# Side-chain changes in a minibinder against pimeloyl-ACP methyl ester carboxylesterase

The target is a bacterial pimeloyl-ACP methyl ester carboxylesterase. The site lies toward its C-terminus, where an exposed β-strand runs beside a helix, offering backbone hydrogen bonds, a hydrophobic patch and several acidic side chains. All structures and binding effects described here are computed, not measured.

Target sequence: MPLAQHPAGPVHYGRAGEGPGLVLVHGTGGDAATNWGHLVPGLSDVRTVITPDYAGSGATADPGGELTLDLLAGQVAAAFEGPSDLVGFSLGAVVAAAVAAERPELVRRLVLIAGWTHLADDRLALGLRTWARLARTDPESFAAYGPLVGFSPEFVRKAGVAALMGEPPRGTLRQIELDLRVDVRDLLPKITAPTLVIGNTRDHLVPVEHARALHAAIPGSEYAELDSGHVVLHERPAEITALIREFVTREPLGES

Starting binder, 64 residues: STEYEVTKQTPFKDKDGKDKVKVVVEREDGNILRVRTLILPLKGKKYKITINDVTGSYKVEVLD

Predicted complex (target, then binder):
């Protein structure tokens, strides 16, 4: 229901709880509800949780033209109601890194989950290009590919294939095309917010080495890994919630 | 506060010529591997590192 104003059109966002702001940014093929909705109750007792839908996701329209990192970062920034903690997952981590680098006054603490810096190696490229090709040419395989590379085999067996299958959201292809183009290497050294980077050891979409590279590129950042596939938000909800909550509510060191 | 395992130590001189050590510490916490990197004064060969994960504070004890 809440709307933020942006030159490319209104940005829908979820809002829950009270207190300091916490902005959670979804990944490619997700939205506020599917990526964050089940985690919000574990965070909204200590924060006003804000969950924007960026272009082509959830209730926010795709404005047309080429999606850019600047467009998505601007949309996310528009949903801020004041300086806030910021968490990004997957493409949302890349977007969140851009917001933190370009608009440091908005970002109190930063958490980057399952992100990458750029199309650094052939394995990442293979995964993303194949996903895009299936989106263009084979809708049935496209719907299966996301769950196949996004979840660990153990999680698929536990949840069941039927529960994980579904029609990908309308904006997914254009967001995959952006995944192939993003490059934040020049931005990462500019991040001054306290940062936690989180990687997933069984991530077959964005191999964990990319989270390690993000951590290495952000001065003073902390790092954690989870034993999970790419969609850690669903595979390890208790652990990921605890990591976020602990980091954003932590008292600054040395103030006493 | 919980003890973290030191997995790597790298002595170096900082830009002012002072002796430092880069210490990488890790702790397995169920399905989470927590990793921190500390820059400490070089005062010995072994370090015991305890970190409060809720507050972020840490304590350093030089062992040798």
């Amino acid at each position: 229901m809440p709307l933020a104003q942006h030159p490319a059109g209104p940005v829908h966002y979820g809002r829950a709880g009270e207190g300091p702001g916490l902005v959670l940014v979804h990944g490619t093929g997700g939205d506020a509800a599917t990526n964050w909705g089940h985690l919000v109750p574990g965070l909204s007792d200590v924060r006003t949780v804000i969950t924007p839908d960026y272009a082509g996701s959830g209730a926010t329209a795709d404005p047309g033209g080429e999606l850019t990192l600047d467009l998505l970062a601007g949309q996310v920034a528009a949903a801020f109601e004041g300086p806030s903690d910021l968490v990004g997952f997957s493409l949302g981590a890349v977007v969140a890194a851009a917001v933190a680098a370009e608009r440091p006054e908005l970002v109190r603490r930063l958490v980057l989950i399952a992100g990458w810096t750029h199309l650094a190696d052939d394995r990442l490229a293979l995964g993303l290009r194949t996903w895009a090709r299936l989106a263009r040419t084979d809708p049935e395989s496209f719907a299966a590919y996301g769950p196949l590379v996004g979840f660990s085999p153990e999680f698929v067996r536990k949840a069941g294939v039927a529960a994980l299958m579904g029609e990908p959201p309308r904006g997914t292809l254009r967001q995959i095309e952006l995944d192939l183009r993003v490059d934040v290497r020049d931005l990462l050294p500019k991040i001054t917010a306290p940062t936690l980077v989180i990687g997933n050891t069984r991530d077959h979409l964005v191999p964990v080495e990319h989270a390690r590279a993000l951590h290495a590129a952000i001065p003073g950042s902390e790092y954690a890994e989870l034993d999970s596939g790419h969609v850690v938000l669903h595979e390890r909800p208790a652990e990921i919630t605890a990591l976020i909550r602990e980091f954003v509510t932590r008292e600054p060191l040395g103030e006493s | 506060s919980t003890e973290y395992e030191v997995t790597k130590q790298t002595p170096f001189k900082d830009k002012d010529g002072k002796d430092k050590v880069k210490v990488v510490v890790e702790r397995e916490d169920g399905n989470i591997l927590r990793v921190r990197t500390l820059i400490l004064p070089l005062k010995g060969k072994k370090y015991k590192i305890t970190i409060n994960d809720v507050t972020g504070s840490y304590k350093v004890e030089v062992l040798d």

The binder's third strand pairs with the target's strand. Binder Asn31, Leu33 and Val35 make backbone hydrogen bonds with target Asp227, Glu225 and Tyr223, respectively. Between and beside them, binder Ile32 covers the hydrophobic patch, while Arg34 and Arg36 form salt bridges.

Each candidate is made from, and compared with, the best design so far, called the reference. Initially this is the starting binder.

## Candidate 1: V54D

The predicted effect of V54D on binding is unfavorable, so the reference stands. Binder Val54 sits in a loop that grazes target Glu246 and Arg250. The aspartate variant cannot be placed reliably on the target, but repulsion between the new carboxylate and Glu246 is a plausible cause.

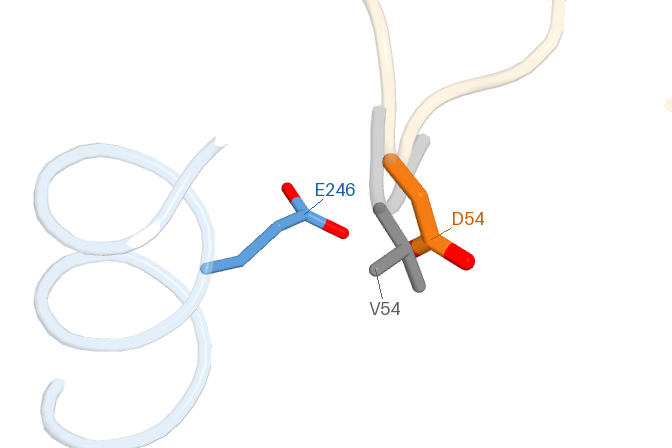
V54D beside target Glu246, with the old side chain in gray, the new one in orange and the target residue in blue. In every panel, a dashed line is a polar contact in that particular model; some don't hold up in repeat predictions, and the text doesn't count them.

## Candidate 2: R36E

Set against the reference, the R36E variant is predicted to be a far weaker binder and is dropped. Binder Arg36, on the pairing strand, lies against target Glu222 and forms a salt bridge with it, although the positive target Arg250 is also close. Glutamate yields no dependable binding geometry. Reversing the charge probably turns attraction to Glu222 into repulsion, which Arg250 does not offset.

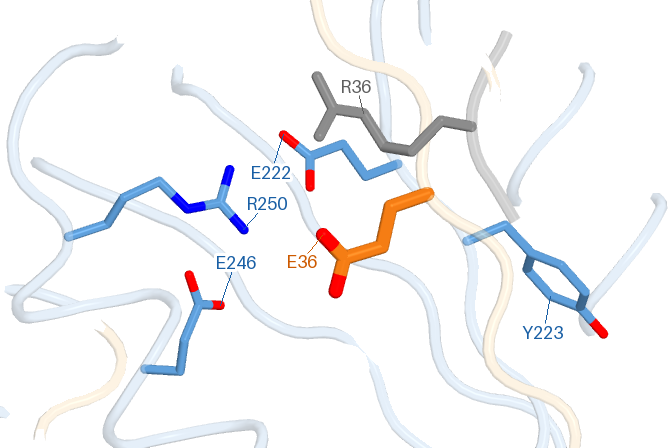
R36E with target Glu222, Tyr223, Glu246 and Arg250.

## Candidate 3: T55D

T55D appears beneficial to predicted binding, and this candidate becomes the reference. In the binder's loop, Thr55 lightly touches target Arg250 and Glu251, whereas Asp55 brushes only Arg250. A negative charge near that arginine may help, though no salt bridge is seen.

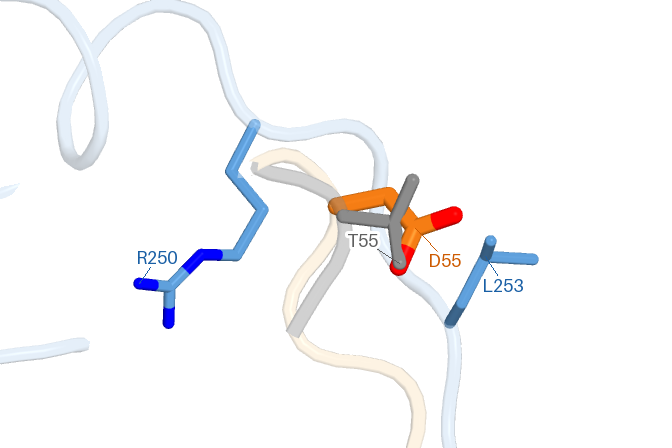
T55D near target Arg250 and Leu253.

## Candidate 4: R34K and G56K

The expected consequence of R34K with G56K is greatly weakened binding, so neither is kept. Binder Arg34 forms a salt bridge with target Glu246, and binder Gly56, on the fifth strand, just reaches target Arg250. The variant's placement is uncertain. Lys34 keeps the charge but has less reach and fewer hydrogen-bond donors, while Lys56 may repel Arg250. Either could be responsible.

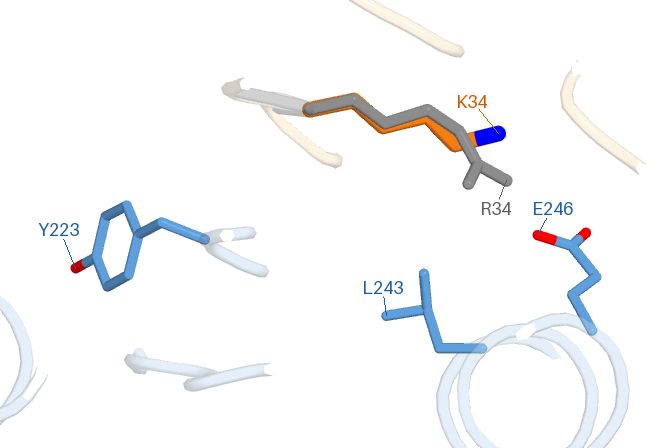
R34K overlaid on the reference pose, with target Tyr223, Leu243 and Glu246.

## Candidate 5: V35L and L40N

The modelled effect of V35L with L40N on binding is strongly unfavorable, and the pair is discarded. Both lie on the binder's third strand, where Val35 rests against target Tyr223 and Leu40 has no lasting target contact. No trustworthy complex emerges. Losing the β-branched valine might loosen the strand pairing, or a polar residue at position 40 might destabilize the binder's fold.

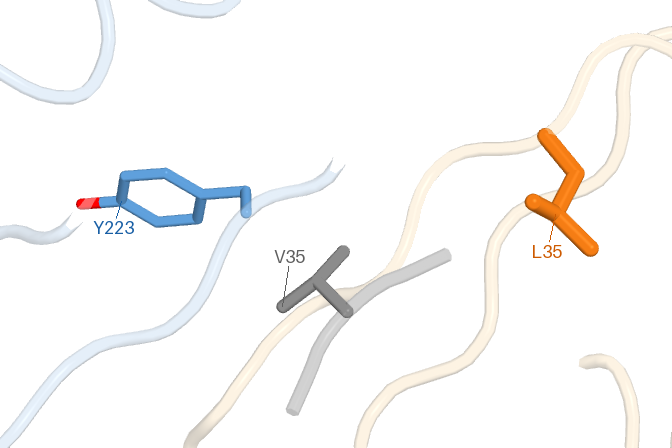
V35L overlaid on the reference pose, beside target Tyr223.

## Candidate 6: L33K and V54A

The variant with L33K and V54A is predicted to bind more strongly than the reference, so both changes join T55D. Binder Lys33 keeps leucine's backbone hydrogen bond with target Glu225, and Ala54 skims target Glu246 and Arg250 as valine does. These similar contacts leave the gain unexplained. A positive side chain beside Glu225 makes chemical sense, but its contribution cannot be separated from the alanine's.

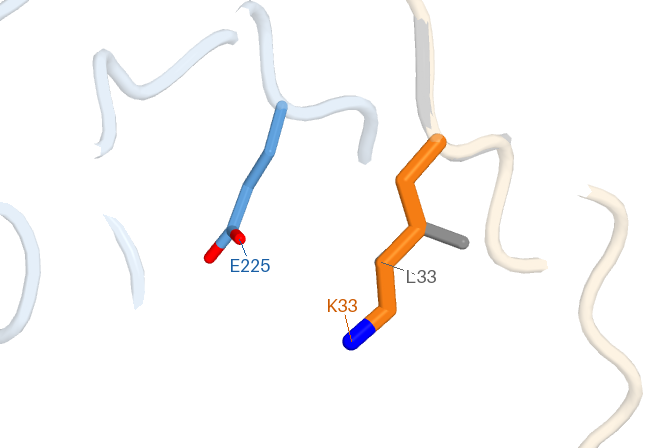
L33K beside target Glu225.

## Candidate 7: R34V and K59Q

Together, R34V and K59Q appear highly detrimental to computed binding and are not retained. Valine cannot reproduce the salt bridge from binder Arg34 to target Glu246, and the variant has no well-defined position on the target. Binder Lys59, on the fifth strand, makes no regular target contact, so the lost bridge is the likelier cause.

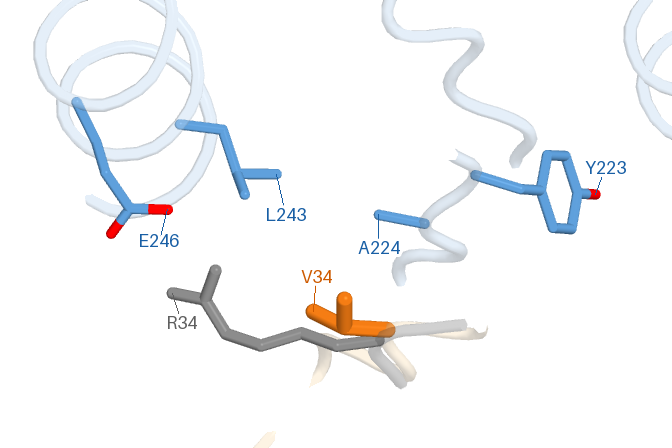
R34V overlaid on the reference pose, with target Tyr223, Ala224, Leu243 and Glu246.

## Candidate 8: D55E and G56L

The predicted consequence of D55E with G56L is much weaker binding, leaving the reference in place. Binder Glu55 retains aspartate's light contacts, here with target Arg250 and Glu251. Leu56 presses against Arg250, which glycine hardly reaches, and binder Asp53 gains a backbone hydrogen bond to the same arginine. More contact need not be better: position 56 may need glycine's small size or backbone freedom.

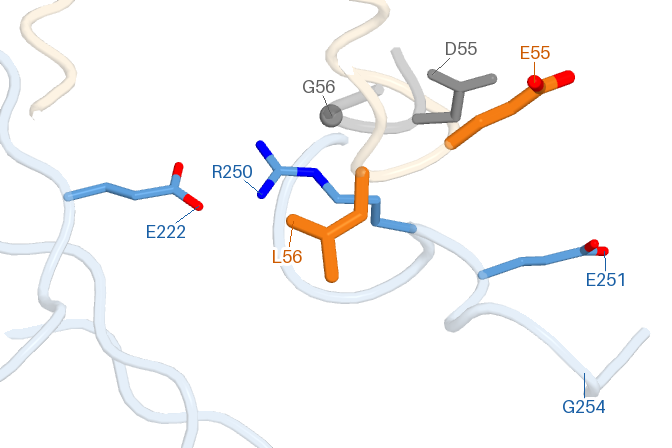
G56L and D55E with target Glu222, Arg250, Glu251 and Gly254.

## Candidate 9: K33N and V35I

K33N with V35I has an unfavorable computed effect on binding and is set aside. Both binder positions keep their backbone hydrogen bonds, and isoleucine lies against target Tyr223 as valine does. However, asparagine removes a positive charge beside target Glu225, and binder Asp53 now approaches the like-charged target Glu246. Poorer electrostatics could explain the loss, as could the added bulk at position 35.

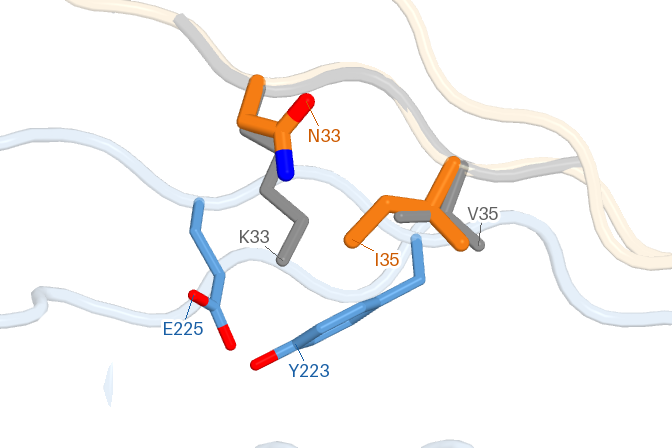
K33N and V35I with target Tyr223 and Glu225.

## Candidate 10: Y58F

The Y58F variant is modelled as roughly equivalent to the reference in binding and is not adopted. On the binder's fifth strand, Tyr58 leans on target Glu255, while Phe58 only grazes target Ser256. Neither the hydroxyl nor this contact with the target's tail seems to matter much.

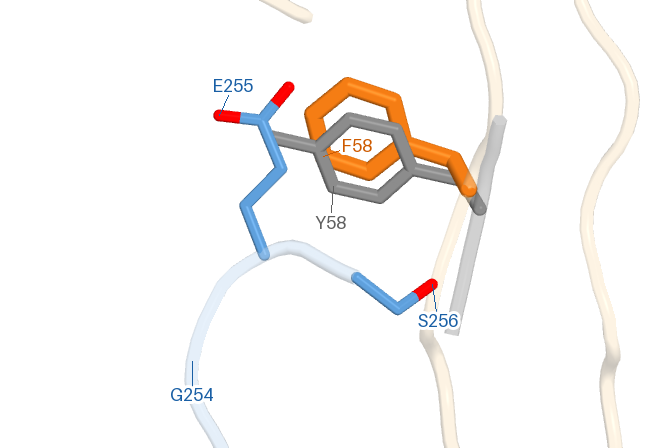
Y58F near target Gly254, Glu255 and Ser256.

## Candidate 11: I32W and S57N

I32W with S57N appears very damaging to predicted binding, so the reference is unchanged. Binder Ile32 nestles against target Leu226, Glu239 and Leu243, whereas Ser57, on the fifth strand, makes only glancing contact with target Leu253. The variant gives no reliable complex. Tryptophan may be too large to cover the patch without disturbing the paired strands, though Asn57 could also contribute.

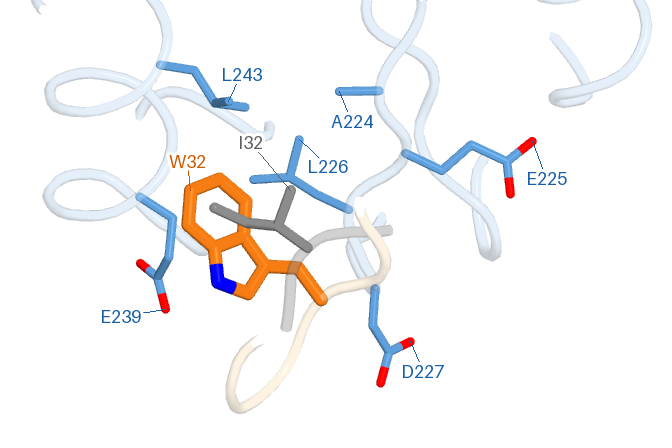
I32W among target residues including Leu226, Asp227, Glu239 and Leu243.

## Candidate 12: R34I and V35L

The modelled consequence of R34I with V35L is sharply weakened binding, and both are dropped. Isoleucine removes the charge that pairs binder position 34 with target Glu246, while leucine reshapes the side chain facing target Tyr223. The new contacts cannot be established. Lysine, valine and isoleucine at position 34 all accompany large losses, which suggests a need for arginine, although each comes with a second change.

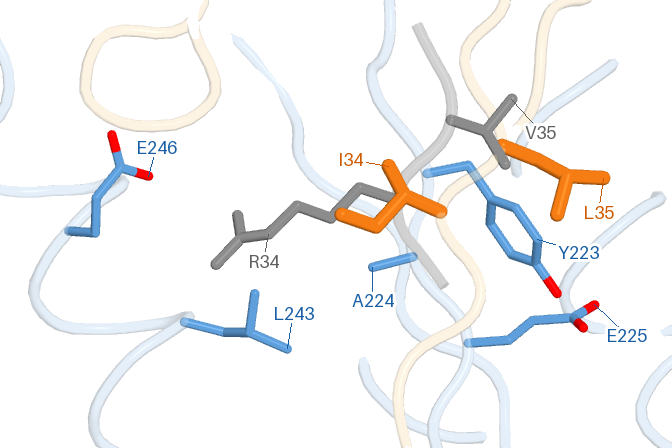
V35L and R34I with target Tyr223, Glu225, Leu243 and Glu246.

## Candidate 13: K46N

The predicted effect of K46N on binding is essentially nil, and lysine stays. Neither side chain at this binder loop position has a persistent contact with the target, which probably explains the tolerance.

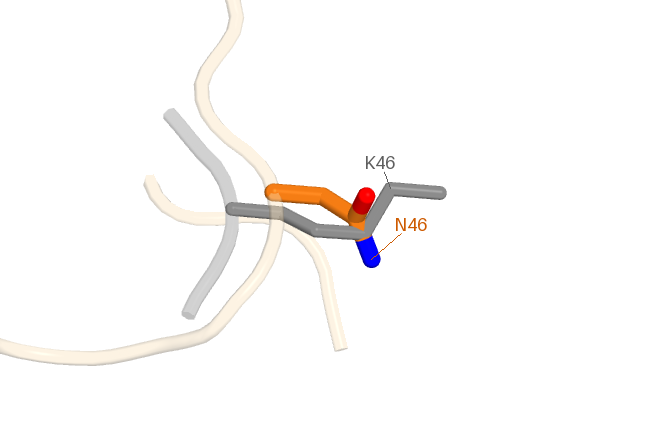
K46N, with no target residue close enough to be drawn.

## Candidate 14: I32Y and A54L

Compared with the reference, the variant with I32Y and A54L is expected to bind far more weakly and is rejected. Binder Ile32 fits against target Leu226, Glu239 and Leu243, and binder Ala54 sits at the fringe of target Glu246 and Arg250. With both enlarged, the binding geometry becomes uncertain. Tyrosine, like tryptophan, may overfill the patch, but crowding by Leu54 is also possible.

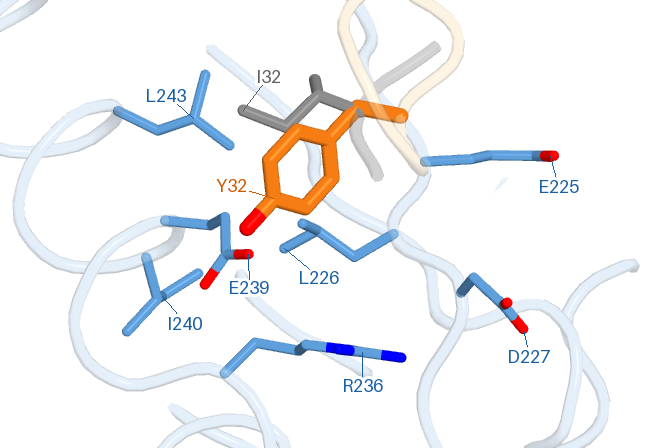
I32Y overlaid on the reference pose, with target residues including Leu226, Arg236, Glu239 and Leu243.

## Candidate 15: G56Q

G56Q appears severely detrimental to modelled binding, so glycine is retained. Binder Gln56 lies against target Arg250, where glycine makes minimal contact. This echoes Leu56, now without an accompanying change. Since polar and nonpolar replacements both accompany large losses, size or backbone conformation is a likelier explanation than polarity.

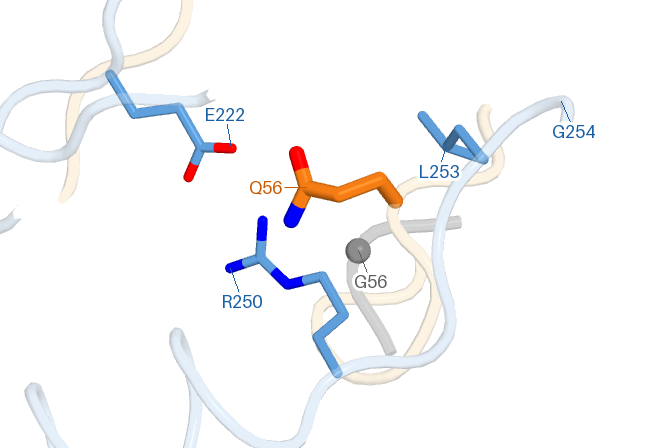
G56Q with target Glu222, Arg250, Leu253 and Gly254.

## Candidate 16: E28Q and D55T

The computed consequence of E28Q with D55T is strengthened binding, making this candidate the reference. Binder position 28, on the second strand, has no stable target contact before or after. The restored Thr55 brushes target Arg250 and Glu251 as aspartate does, and binder Asp53 gains a backbone hydrogen bond to Arg250.

That bond also occurs in candidates that bring no gain, so it is an incomplete explanation. Removing two negative charges may suit this acidic site. Because T55D alone helps in the starting binder, either E28Q outweighs its reversal or the preference at position 55 depends on context.

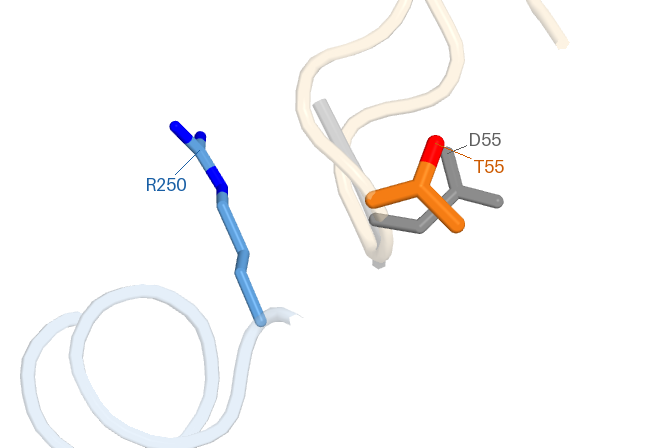
D55T beside target Arg250.

## Candidate 17: D53N

D53N has a roughly neutral predicted effect on binding and is not carried forward. Aspartate and asparagine at this binder loop position both make the backbone hydrogen bond with target Arg250, suggesting that the interaction does not need a negative charge.

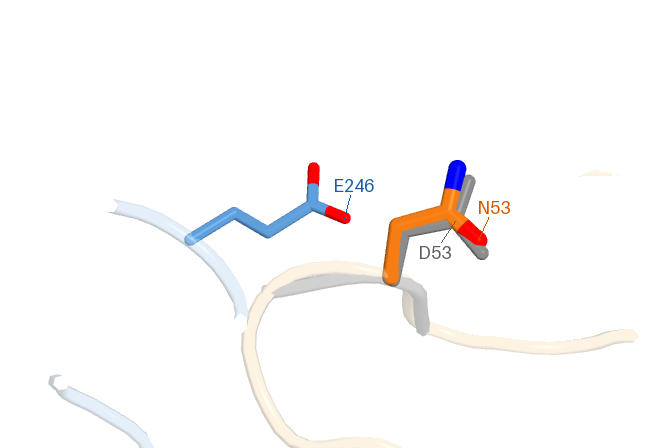
D53N near target Glu246.

## The resulting design

Candidate 16 is the best design overall and is predicted to bind far better than the start, with a confidently modelled interface. It carries E28Q, L33K and V54A, with position 55 back at threonine. The original strand contacts persist, binder Lys33 also rests against target Glu225, and binder Asp53 makes its backbone hydrogen bond with target Arg250.

Final sequence: STEYEVTKQTPFKDKDGKDKVKVVVERQDGNIKRVRTLILPLKGKKYKITINDATGSYKVEVLD

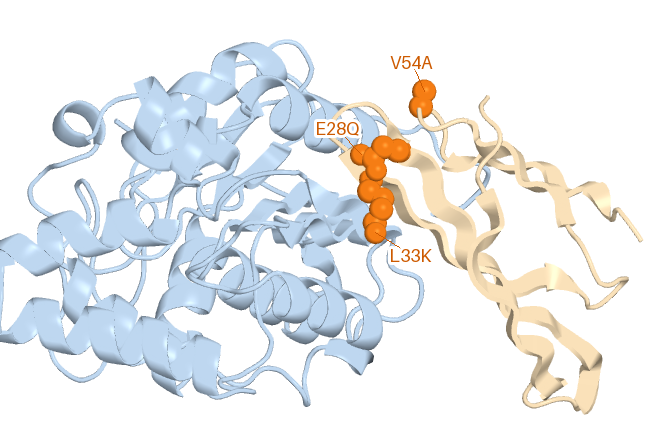
The whole final complex, with the target in pale blue, the binder in pale orange and side chains that differ from the start as orange spheres.

## What this target wants from a binder

The predictions favor an interface carried by binder residues 31 to 36, paired backbone to backbone with target Tyr223, Glu225 and Asp227. Binder Asn31 adds a hydrogen bond to target Glu239. Compact, β-branched hydrophobic side chains suit the packing positions, with Ile32 on target Leu226 and Leu243, and Val35 on target Tyr223. Positive side chains match the target's glutamates: Arg36 with Glu222, Arg34 with Glu246 and Lys33 beside Glu225. Of these strand preferences, only Arg36 is tested by a single change.

Near target Arg250, the predictions favor glycine at binder position 56 and a small, uncharged residue at 54, while the substitutions tried at 46, 53 and 58 make little difference. They argue against acidic residues at 36 or 54 and added bulk at 56. On the less direct evidence of paired changes, they also disfavor aromatic rings at 32, leucine at 35 and replacing Arg34.